User: How can a nanobody grip a site that combines exposed backbone, charged side chains and a nonpolar patch between strand and helix? The target is a ubiquitin-like domain-containing protein from Lachnospiraceae.

Target sequence: MKITITFKNGNTGESYDIAMDSRQRIETTLRVMKENLPGSMEGIGDRPQLRSDRTGRRLSEQSTYEESHIYTGDILLVSGEKDKK

Starting nanobody: EVQLVESGGGLVQPGGSLRLSCAASGRTSDLDIMAWYRQAPGKGRELVAGIHRLGIEIYADSVKGRFTISRDNAKNTLYLQMNSLRPEDTAVYYCAAIDSTVRKRNRLRSEYMSYWGQGTLVTVSS

Predicted starting complex, target first:
């Protein structure tokens, strides 16, 4: 199922509206954003911390969006290791 | 070796809709990303939306919820459906693509695009 979510860089405050198949692993999104989009991963480094803004739960990048219960309209918050918010 | 031709621009009232098309020809199977950029008078080109070969679509925050990018692989055509248009959307819209062999970080910066179309003007005015 195609979902549309907000990708938010918790270190810079920059956000992007992205869409993908919910069966895709979150790590694929991280790789594509890091390789292709200026600023999306600034300050985050190689060990991103992932969180659902709706639930506050930490997420695994090895899981799919479907397995993580991320739906259209959710915010994927991505930050650097040990970053305080 | 890849040619991109945009169409569908025009004059539209605020709140209106337009659909832009970008016909791609040549060796299109090597493209990792196709994208729409826009350039308002006196400004630099900015990303509007991109679509990655892996199916990830990326949208600028300024067009969130109003624009939809899509690709018809059978026609080798990229589309941008623009809804709820605002005067600040006025710009020349460019289709762009990047070859899978480009290895630079931040490949969605306009200076790293391999191919560009000629642009199509969108004017949103009351």
């Amino acid at each position: 199922m195609k979902i549309t979510i907000t990708f938010k860089n918790g270190n810079t405050g920059e956000s992007y509206d992205i869409a993908m198949d919910s069966r895709q692993r979150i790590e694929t999104t991280l790789r594509v954003m890091k390789e292709n989009l200026p600023g999306s991963m600034e300050g985050i480094g190689d060990r991103p911390q992932l969180r659902s803004d709706r639930t506050g739960r930490r997420l695994s990048e090895q899981s799919t969006y479907e397995e993580s219960h991320i739906y259209t309209g959710d915010i994927l918050l991505v930050s650097g290791e040990k970053d305080k918010k | 070796e890849v040619q991109l031709v945009e169409s569908g621009g025009g004059l539209v009232q605020p709140g209106g809709s337009l659909r832009l098309s970008c016909a791609a020809s040549g060796r299109t199977s090597d493209l990792d990303i196709m994208a729409w950029y826009r350039q308002a008078p006196g400004k630099g080109r900015e990303l509007v939306a991109g679509i990655h070969r892996l199916g990830i679509e990326i949208y600028a925050d300024s067009v969130k919820g109003r624009f939809t990018i899509s690709r018809d692989n059978a026609k080798n055509t990229l589309y941008l459906q623009m809804n709820s248009l605002r005067p600040e959307d006025t710009a020349v819209y460019y289709c762009a693509a990047i070859d899978s062999t480009v290895r630079k970080r931040n490949r969605l910066r306009s200076e790293y695009m391999s191919y560009w179309g000629q642009g199509t003007l969108v004017t949103v005015s009351s």

Advisor: It has to cover the nonpolar surface while giving buried polar groups partners. Initially, CDR2 pairs with the target strand at D17 and A19, while CDR3 meets the target helix at E35 and N36. All structures and effects here come from computed predictions, with nothing measured. Numbering runs sequentially along each chain, without an antibody scheme.

User: What do the binder replacements I33->E and R105->L do?

Advisor: I33 rests against target N36, and R105 grazes target K34 and E35. Predicted affinity decreases, so the start remains the running best. E33 hardly reaches N36 and L105 only brushes E35, although binder H52 gains a hydrogen bond to N36. Lost packing may contribute.

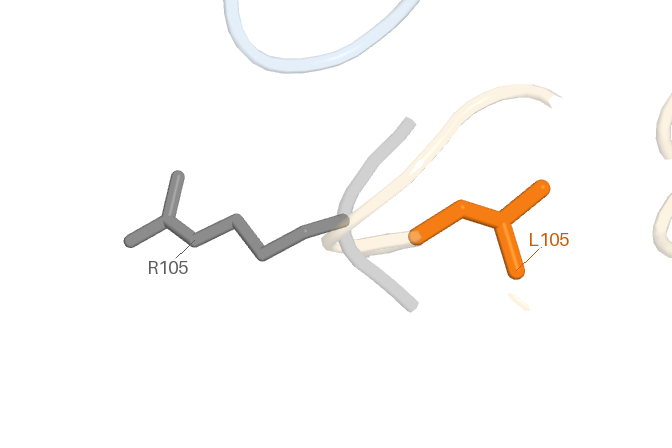
R105->L, with the old binder overlaid on the new pose: old side chain gray, new orange, and no target residue (otherwise blue) near enough to draw. These views use one predicted model apiece and draw its polar contacts as dashes; the text follows the consensus of the predictions, so the two can differ.

User: And I33->V with I58->F?

Advisor: I33 contacts target N36; I58 lies on target I18, M33 and L37. The pair is predicted to stabilize the complex and is carried forward. V33 loosens against N36, while F58 covers target V32, M33 and L37. The larger ring plausibly fills this nonpolar patch better, though its effect is not isolated.

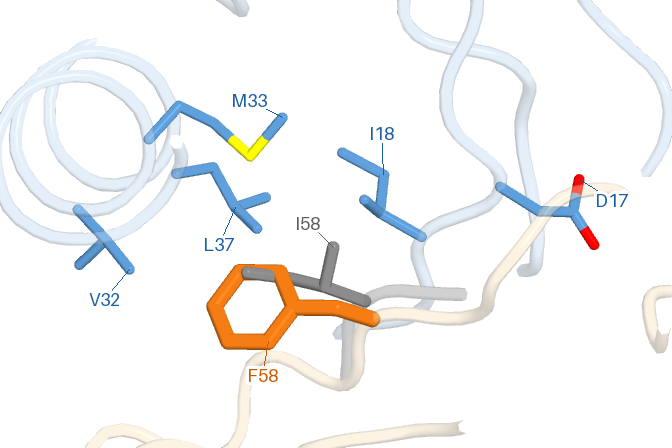
I58->F beside target D17, I18, V32, M33 and L37.

User: What about G55->L and Y59->E?

Advisor: In CDR2, G55 skims target A19 and M20, and Y59 meets target D17 through packing and a backbone hydrogen bond. The calculation strongly disfavors this trial and finds no reliable binding arrangement. Repulsion between E59 and D17 is one possible cause.

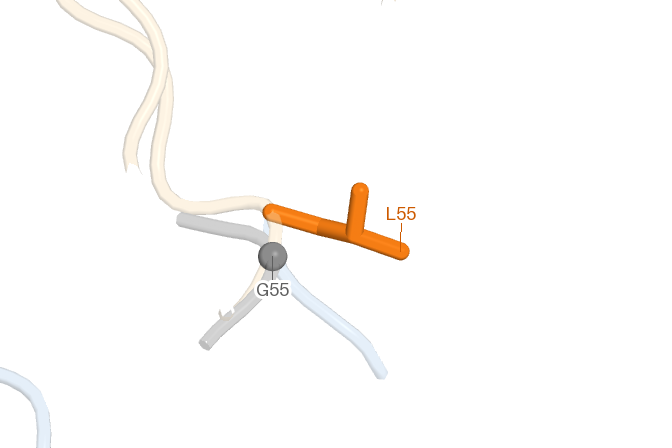
G55->L, with no target residue within drawing distance.

User: How do L54->Q and F58->Y fare?

Advisor: The L54 backbone bonds to target Q24, and F58 occupies the nonpolar patch. Predicted affinity decreases sharply, leaving the binder's placement uncertain. Burying tyrosine's hydroxyl may be costly, but Q54 could also contribute.

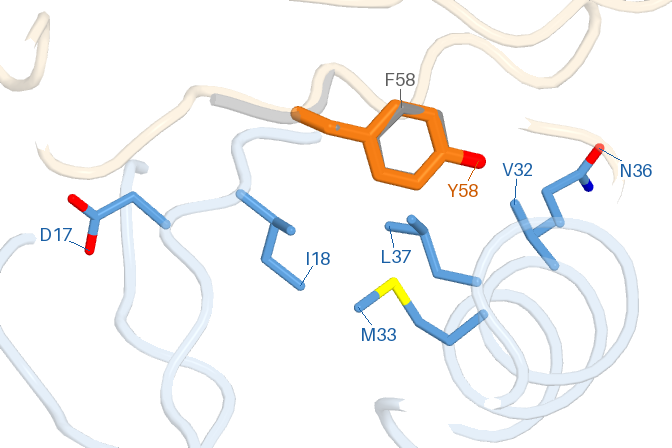
F58->Y among target I18, V32, M33, N36 and L37.

User: Suppose G55->L comes with F58->K?

Advisor: G55 lies near target A19 and M20; F58 covers target V32, M33 and L37. This is predicted to destabilize the complex greatly, and no dependable pose emerges. Lysine probably puts an unpaired charge against nonpolar side chains.

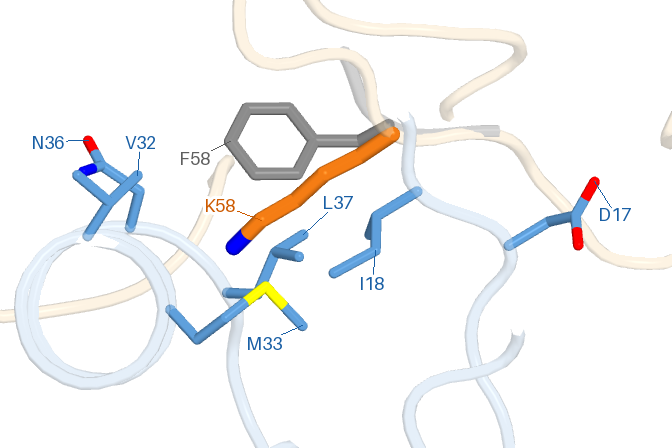
F58->K overlaid on the earlier pose, near target I18, V32, M33 and L37.

User: And G55->L with Y59->F?

Advisor: G55 again borders target A19 and M20, and Y59 pairs with target D17. The calculation disfavors the combination. L55 and F59 keep the same contacts, which leaves the loss unexplained. Because a pose survives with L55 here, E59 and K58 probably contribute to the earlier, larger losses.

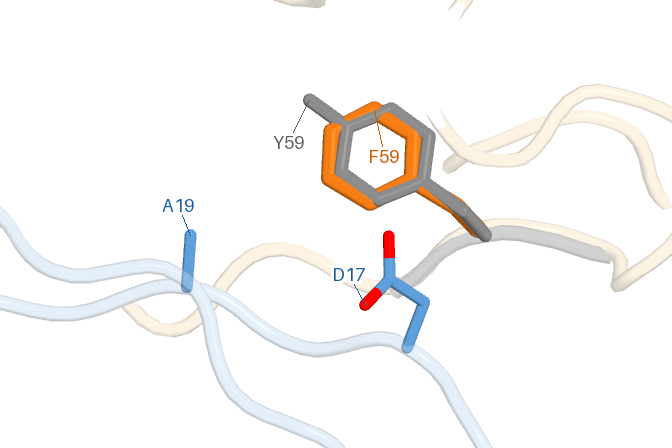
Y59->F beside target D17 and A19.

User: What happens with L54->Y and R105->N?

Advisor: L54 bonds through its backbone to target Q24, and R105 brushes target E35. Predicted affinity is essentially unchanged, and the running best stays. Y54 keeps the bond and adds packing against target T28; N105 grazes target E35 and P38. Both positions seem to allow some variety.

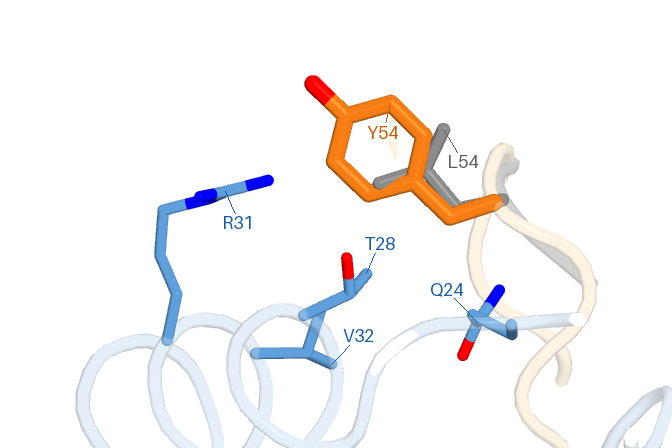
L54->Y with target Q24, T28, R31 and V32.

User: What of E57->R plus N106->S?

Advisor: E57 forms a salt bridge with target K2, and both packs and pairs backbones with target A19. N106 leans on target P38. Predicted affinity decreases steeply. S106 retains its contact and R57 the backbone bond, but a positive charge now faces K2, suggesting that attraction turns into repulsion.

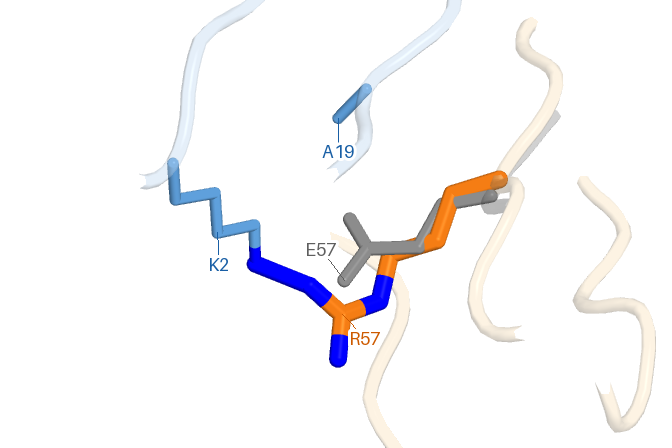
E57->R near target K2 and A19.

User: How about G55->E and I56->M?

Advisor: G55 skims target A19 and M20, while I56 nestles against target Q24, T28, T29 and V32. The pair is heavily disfavored by the calculation. M56 shifts toward target I18 and M33, and E55 only grazes A19. Binder L54 loses its Q24 bond, and binder D61 approaches the like-charged target D17, so the loop may be displaced.

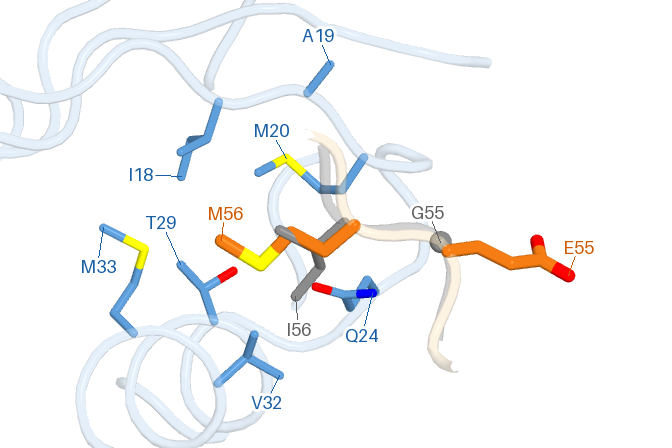
I56->M and G55->E amid target I18, A19, Q24, T29, V32 and M33.

User: In CDR3, what do S100->K and N106->G do?

Advisor: S100 has no lasting target contact, and N106 touches target P38. Predicted affinity increases, making this the running best. K100 stays off the target, G106 pairs backbones with target E35, and binder R107 gains a hydrogen bond and packing with target N36. Glycine's flexibility may help the loop settle, although K100 could matter too.

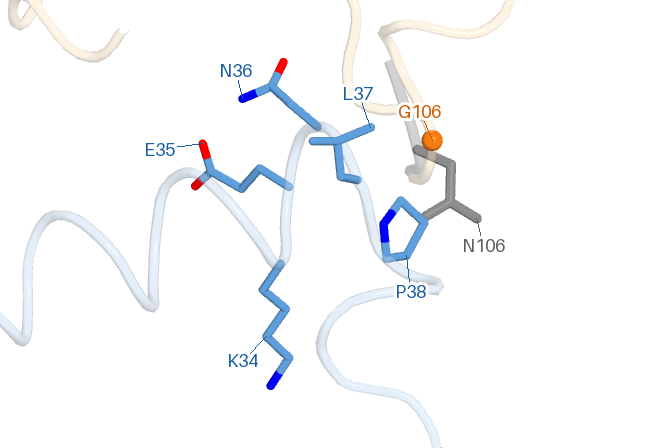
N106->G alongside target K34, E35, N36, L37 and P38.

User: What if V33->I and F58->I restore those starting residues?

Advisor: V33 just reaches target N36, and F58 spans target I18, V32, M33 and L37. The calculation shows little preference, so V33 and F58 stay. I33 packs against N36 again, while I58 touches only I18 and M33. A gain at one position might offset a loss at the other.

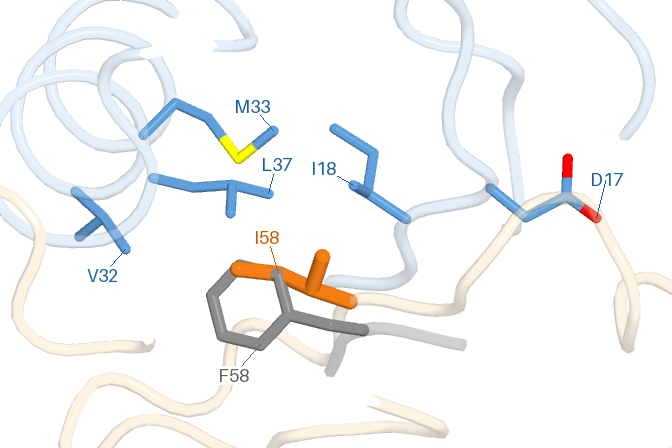
F58->I against target I18, V32, M33 and L37.

User: And E57->P with R105->Y?

Advisor: E57 engages target K2 and A19, and R105 now rests on target P38. These replacements are predicted to destabilize the complex severely, with no trustworthy pose. Proline lacks both the charge and the backbone NH, so it probably disrupts the salt bridge and strand pairing together.

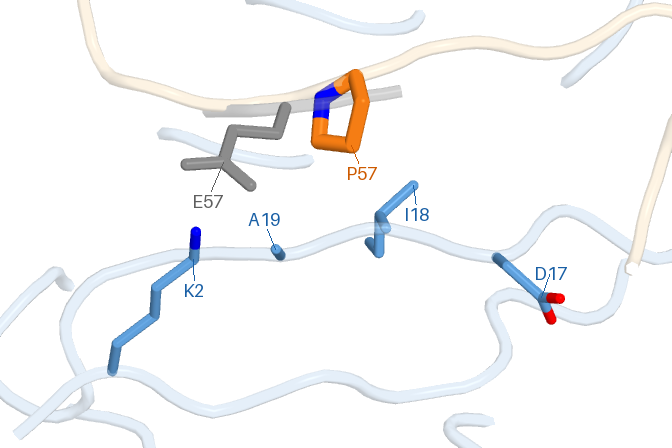
E57->P near target K2, D17, I18 and A19.

User: What comes of E57->A and G106->N?

Advisor: E57 holds target K2 and A19, and G106 bonds to the target E35 backbone. Predicted affinity decreases greatly. Both backbone bonds persist and N106 touches target P38, but the salt bridge disappears and binder F58 leaves target V32. Strand pairing alone seems insufficient at position 57, though N106 may share the cost.

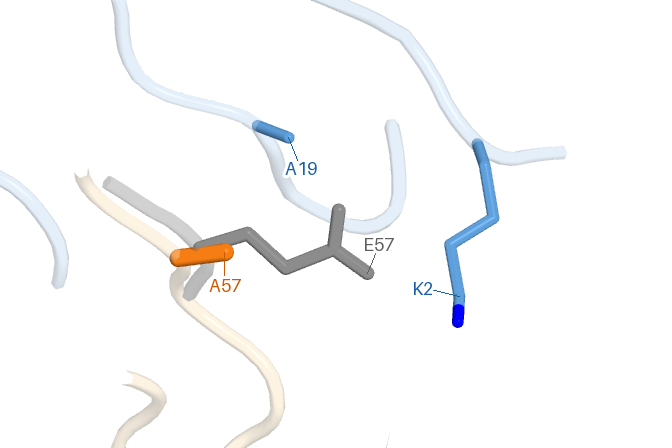
E57->A with target K2 and A19.

User: How does Y59->W with L108->Y compare?

Advisor: Y59 pairs backbones with target D17. L108 does so with target N36, also packing against it and target L37. The calculation strongly disfavors this trial. W59 spreads over target T4, D17, I18 and A19, and Y108 keeps its packing, but both backbone bonds vanish. The bulkier rings may hold the main chains apart.

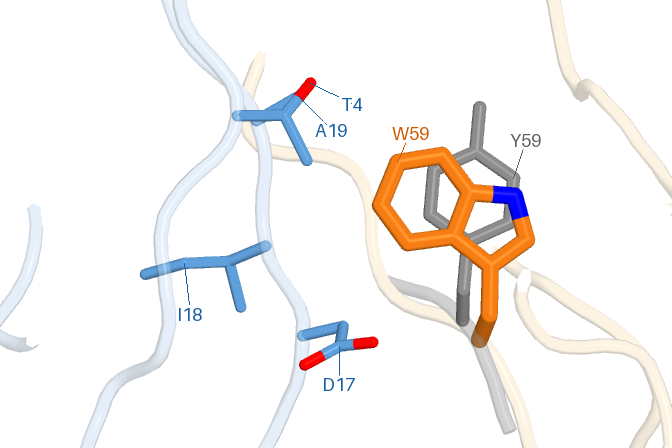
Y59->W beside target T4, D17, I18 and A19.

User: What about I98->V and Y112->L?

Advisor: Neither CDR3 residue touches the target consistently. The pair is favored by the calculation and joins the running best. V98 and L112 make no steady contact either, so contacts offer no explanation; an effect on loop shape is conceivable.

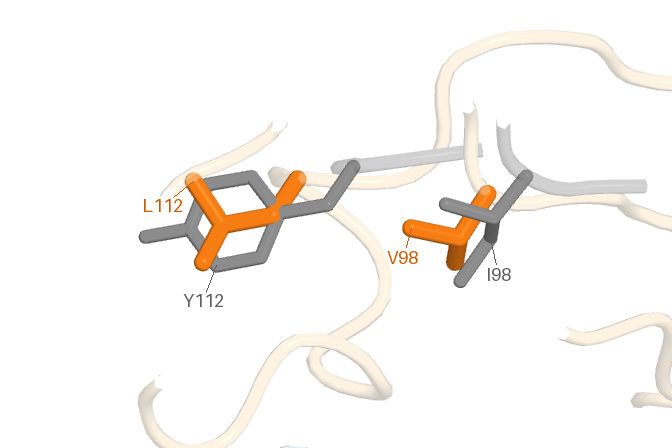
I98->V and Y112->L, with no target residue close enough to show.

User: And V33->Q with L108->E?

Advisor: V33 grazes target N36, with which L108 packs and pairs backbones. A large decrease in predicted affinity follows. Q33 hydrogen-bonds to N36, but E108 disengages, and binder G106 and R107 lose backbone bonds to the helix end. Binder D32 also nears the like-charged target E35. Leucine may be needed to seat CDR3.

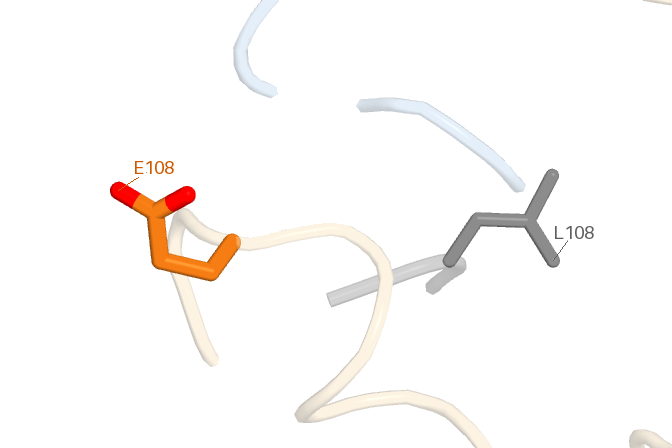
L108->E, with the old binder overlaid on the new pose and no target residue in drawing range.

User: What do G55->D and I56->T bring?

Advisor: G55 sits lightly by target A19 and M20; I56 contacts target Q24, T28 and V32. They are predicted to destabilize the complex greatly, and the pose becomes unreliable. Threonine offers the helix less nonpolar surface, and aspartate may suit the turn less well than glycine.

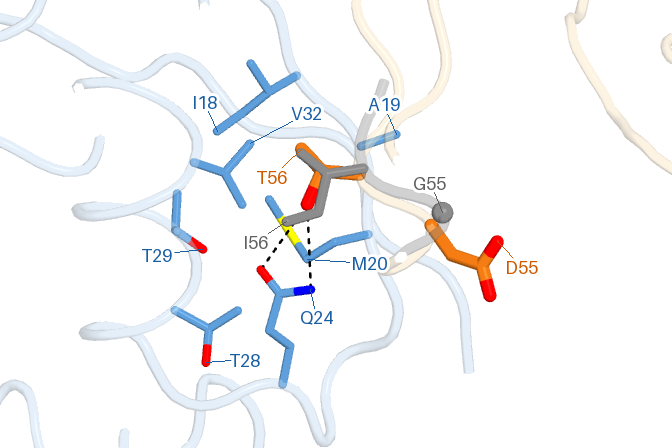
I56->T and G55->D near target A19, M20, Q24, T28 and V32.

User: Suppose F58->I accompanies G106->N?

Advisor: F58 covers target I18, V32 and L37, and G106 bonds to the backbone of target K34 and E35. Predicted affinity decreases markedly. I58 touches target I18 and M33, and N106 loses the K34 bond while taking up target P38, which binder R109 leaves. Binder R107 also loses a hydrogen bond to target N36. Since I58 is tolerated earlier alongside I33, suspicion falls on N106, but the backgrounds differ.

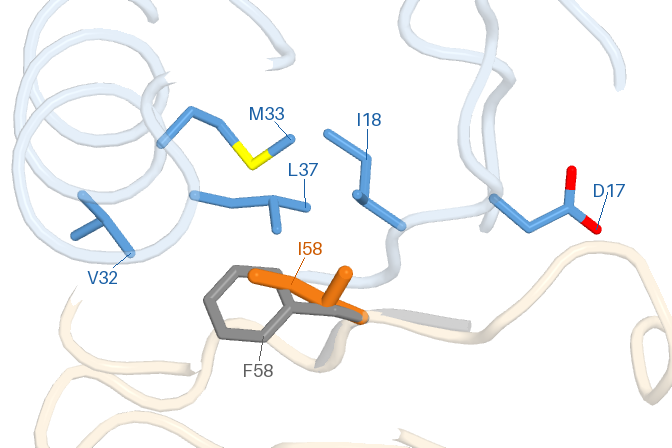
F58->I among target D17, I18, V32, M33 and L37.

User: And K104->E with R107->L?

Advisor: K104 lies against target E35. R107 pairs backbones with target E35 and N36, with further hydrogen bonding and packing at N36. The calculation disfavors this by a wide margin. E104 scarcely reaches E35, L107 keeps only its backbone bond and packing with N36, and neighboring CDR3 contacts fall away. Removing positive charge beside the acidic E35 may unseat the loop.

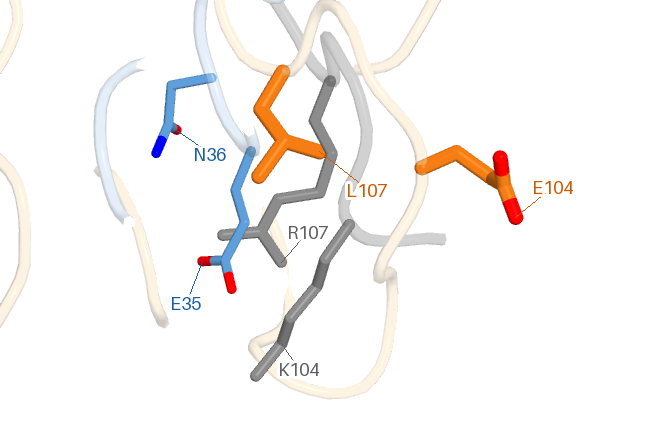
R107->L and K104->E beside target E35 and N36.

User: Which design is best overall?

Advisor: It carries I33->V, I58->F, I98->V, S100->K, N106->G and Y112->L. The calculation favors it far above the start and models its interface confidently.

Final sequence: EVQLVESGGGLVQPGGSLRLSCAASGRTSDLDVMAWYRQAPGKGRELVAGIHRLGIEFYADSVKGRFTISRDNAKNTLYLQMNSLRPEDTAVYYCAAVDKTVRKRGRLRSELMSYWGQGTLVTVSS

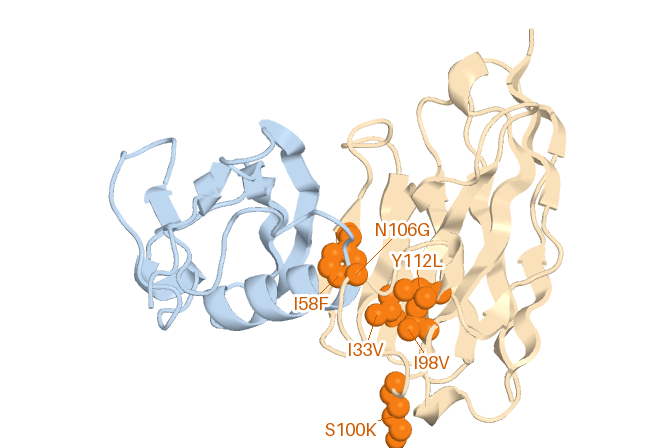
The whole final complex, target pale blue and binder pale orange, with side chains that differ from the start as orange spheres.

User: So what does this target want from a binder?

Advisor: The predictions favor backbone pairing at both strand and helix end, though paired replacements make individual roles inferences. In CDR2, they favor nonpolar I56 against the helix, acidic E57 facing target K2, a hydrophobic residue such as F58 on the patch, and Y59 pairing with target D17. In CDR3, they favor flexible G106, basic K104 and R107 near target E35 and N36, and aliphatic L108. Binder positions 54 and 105 look more permissive.

The calculation disfavors designs that replace binder G55, remove the acid at 57, put polar groups at 56 or 58, or introduce negative charge or extra bulk at 59 or 108.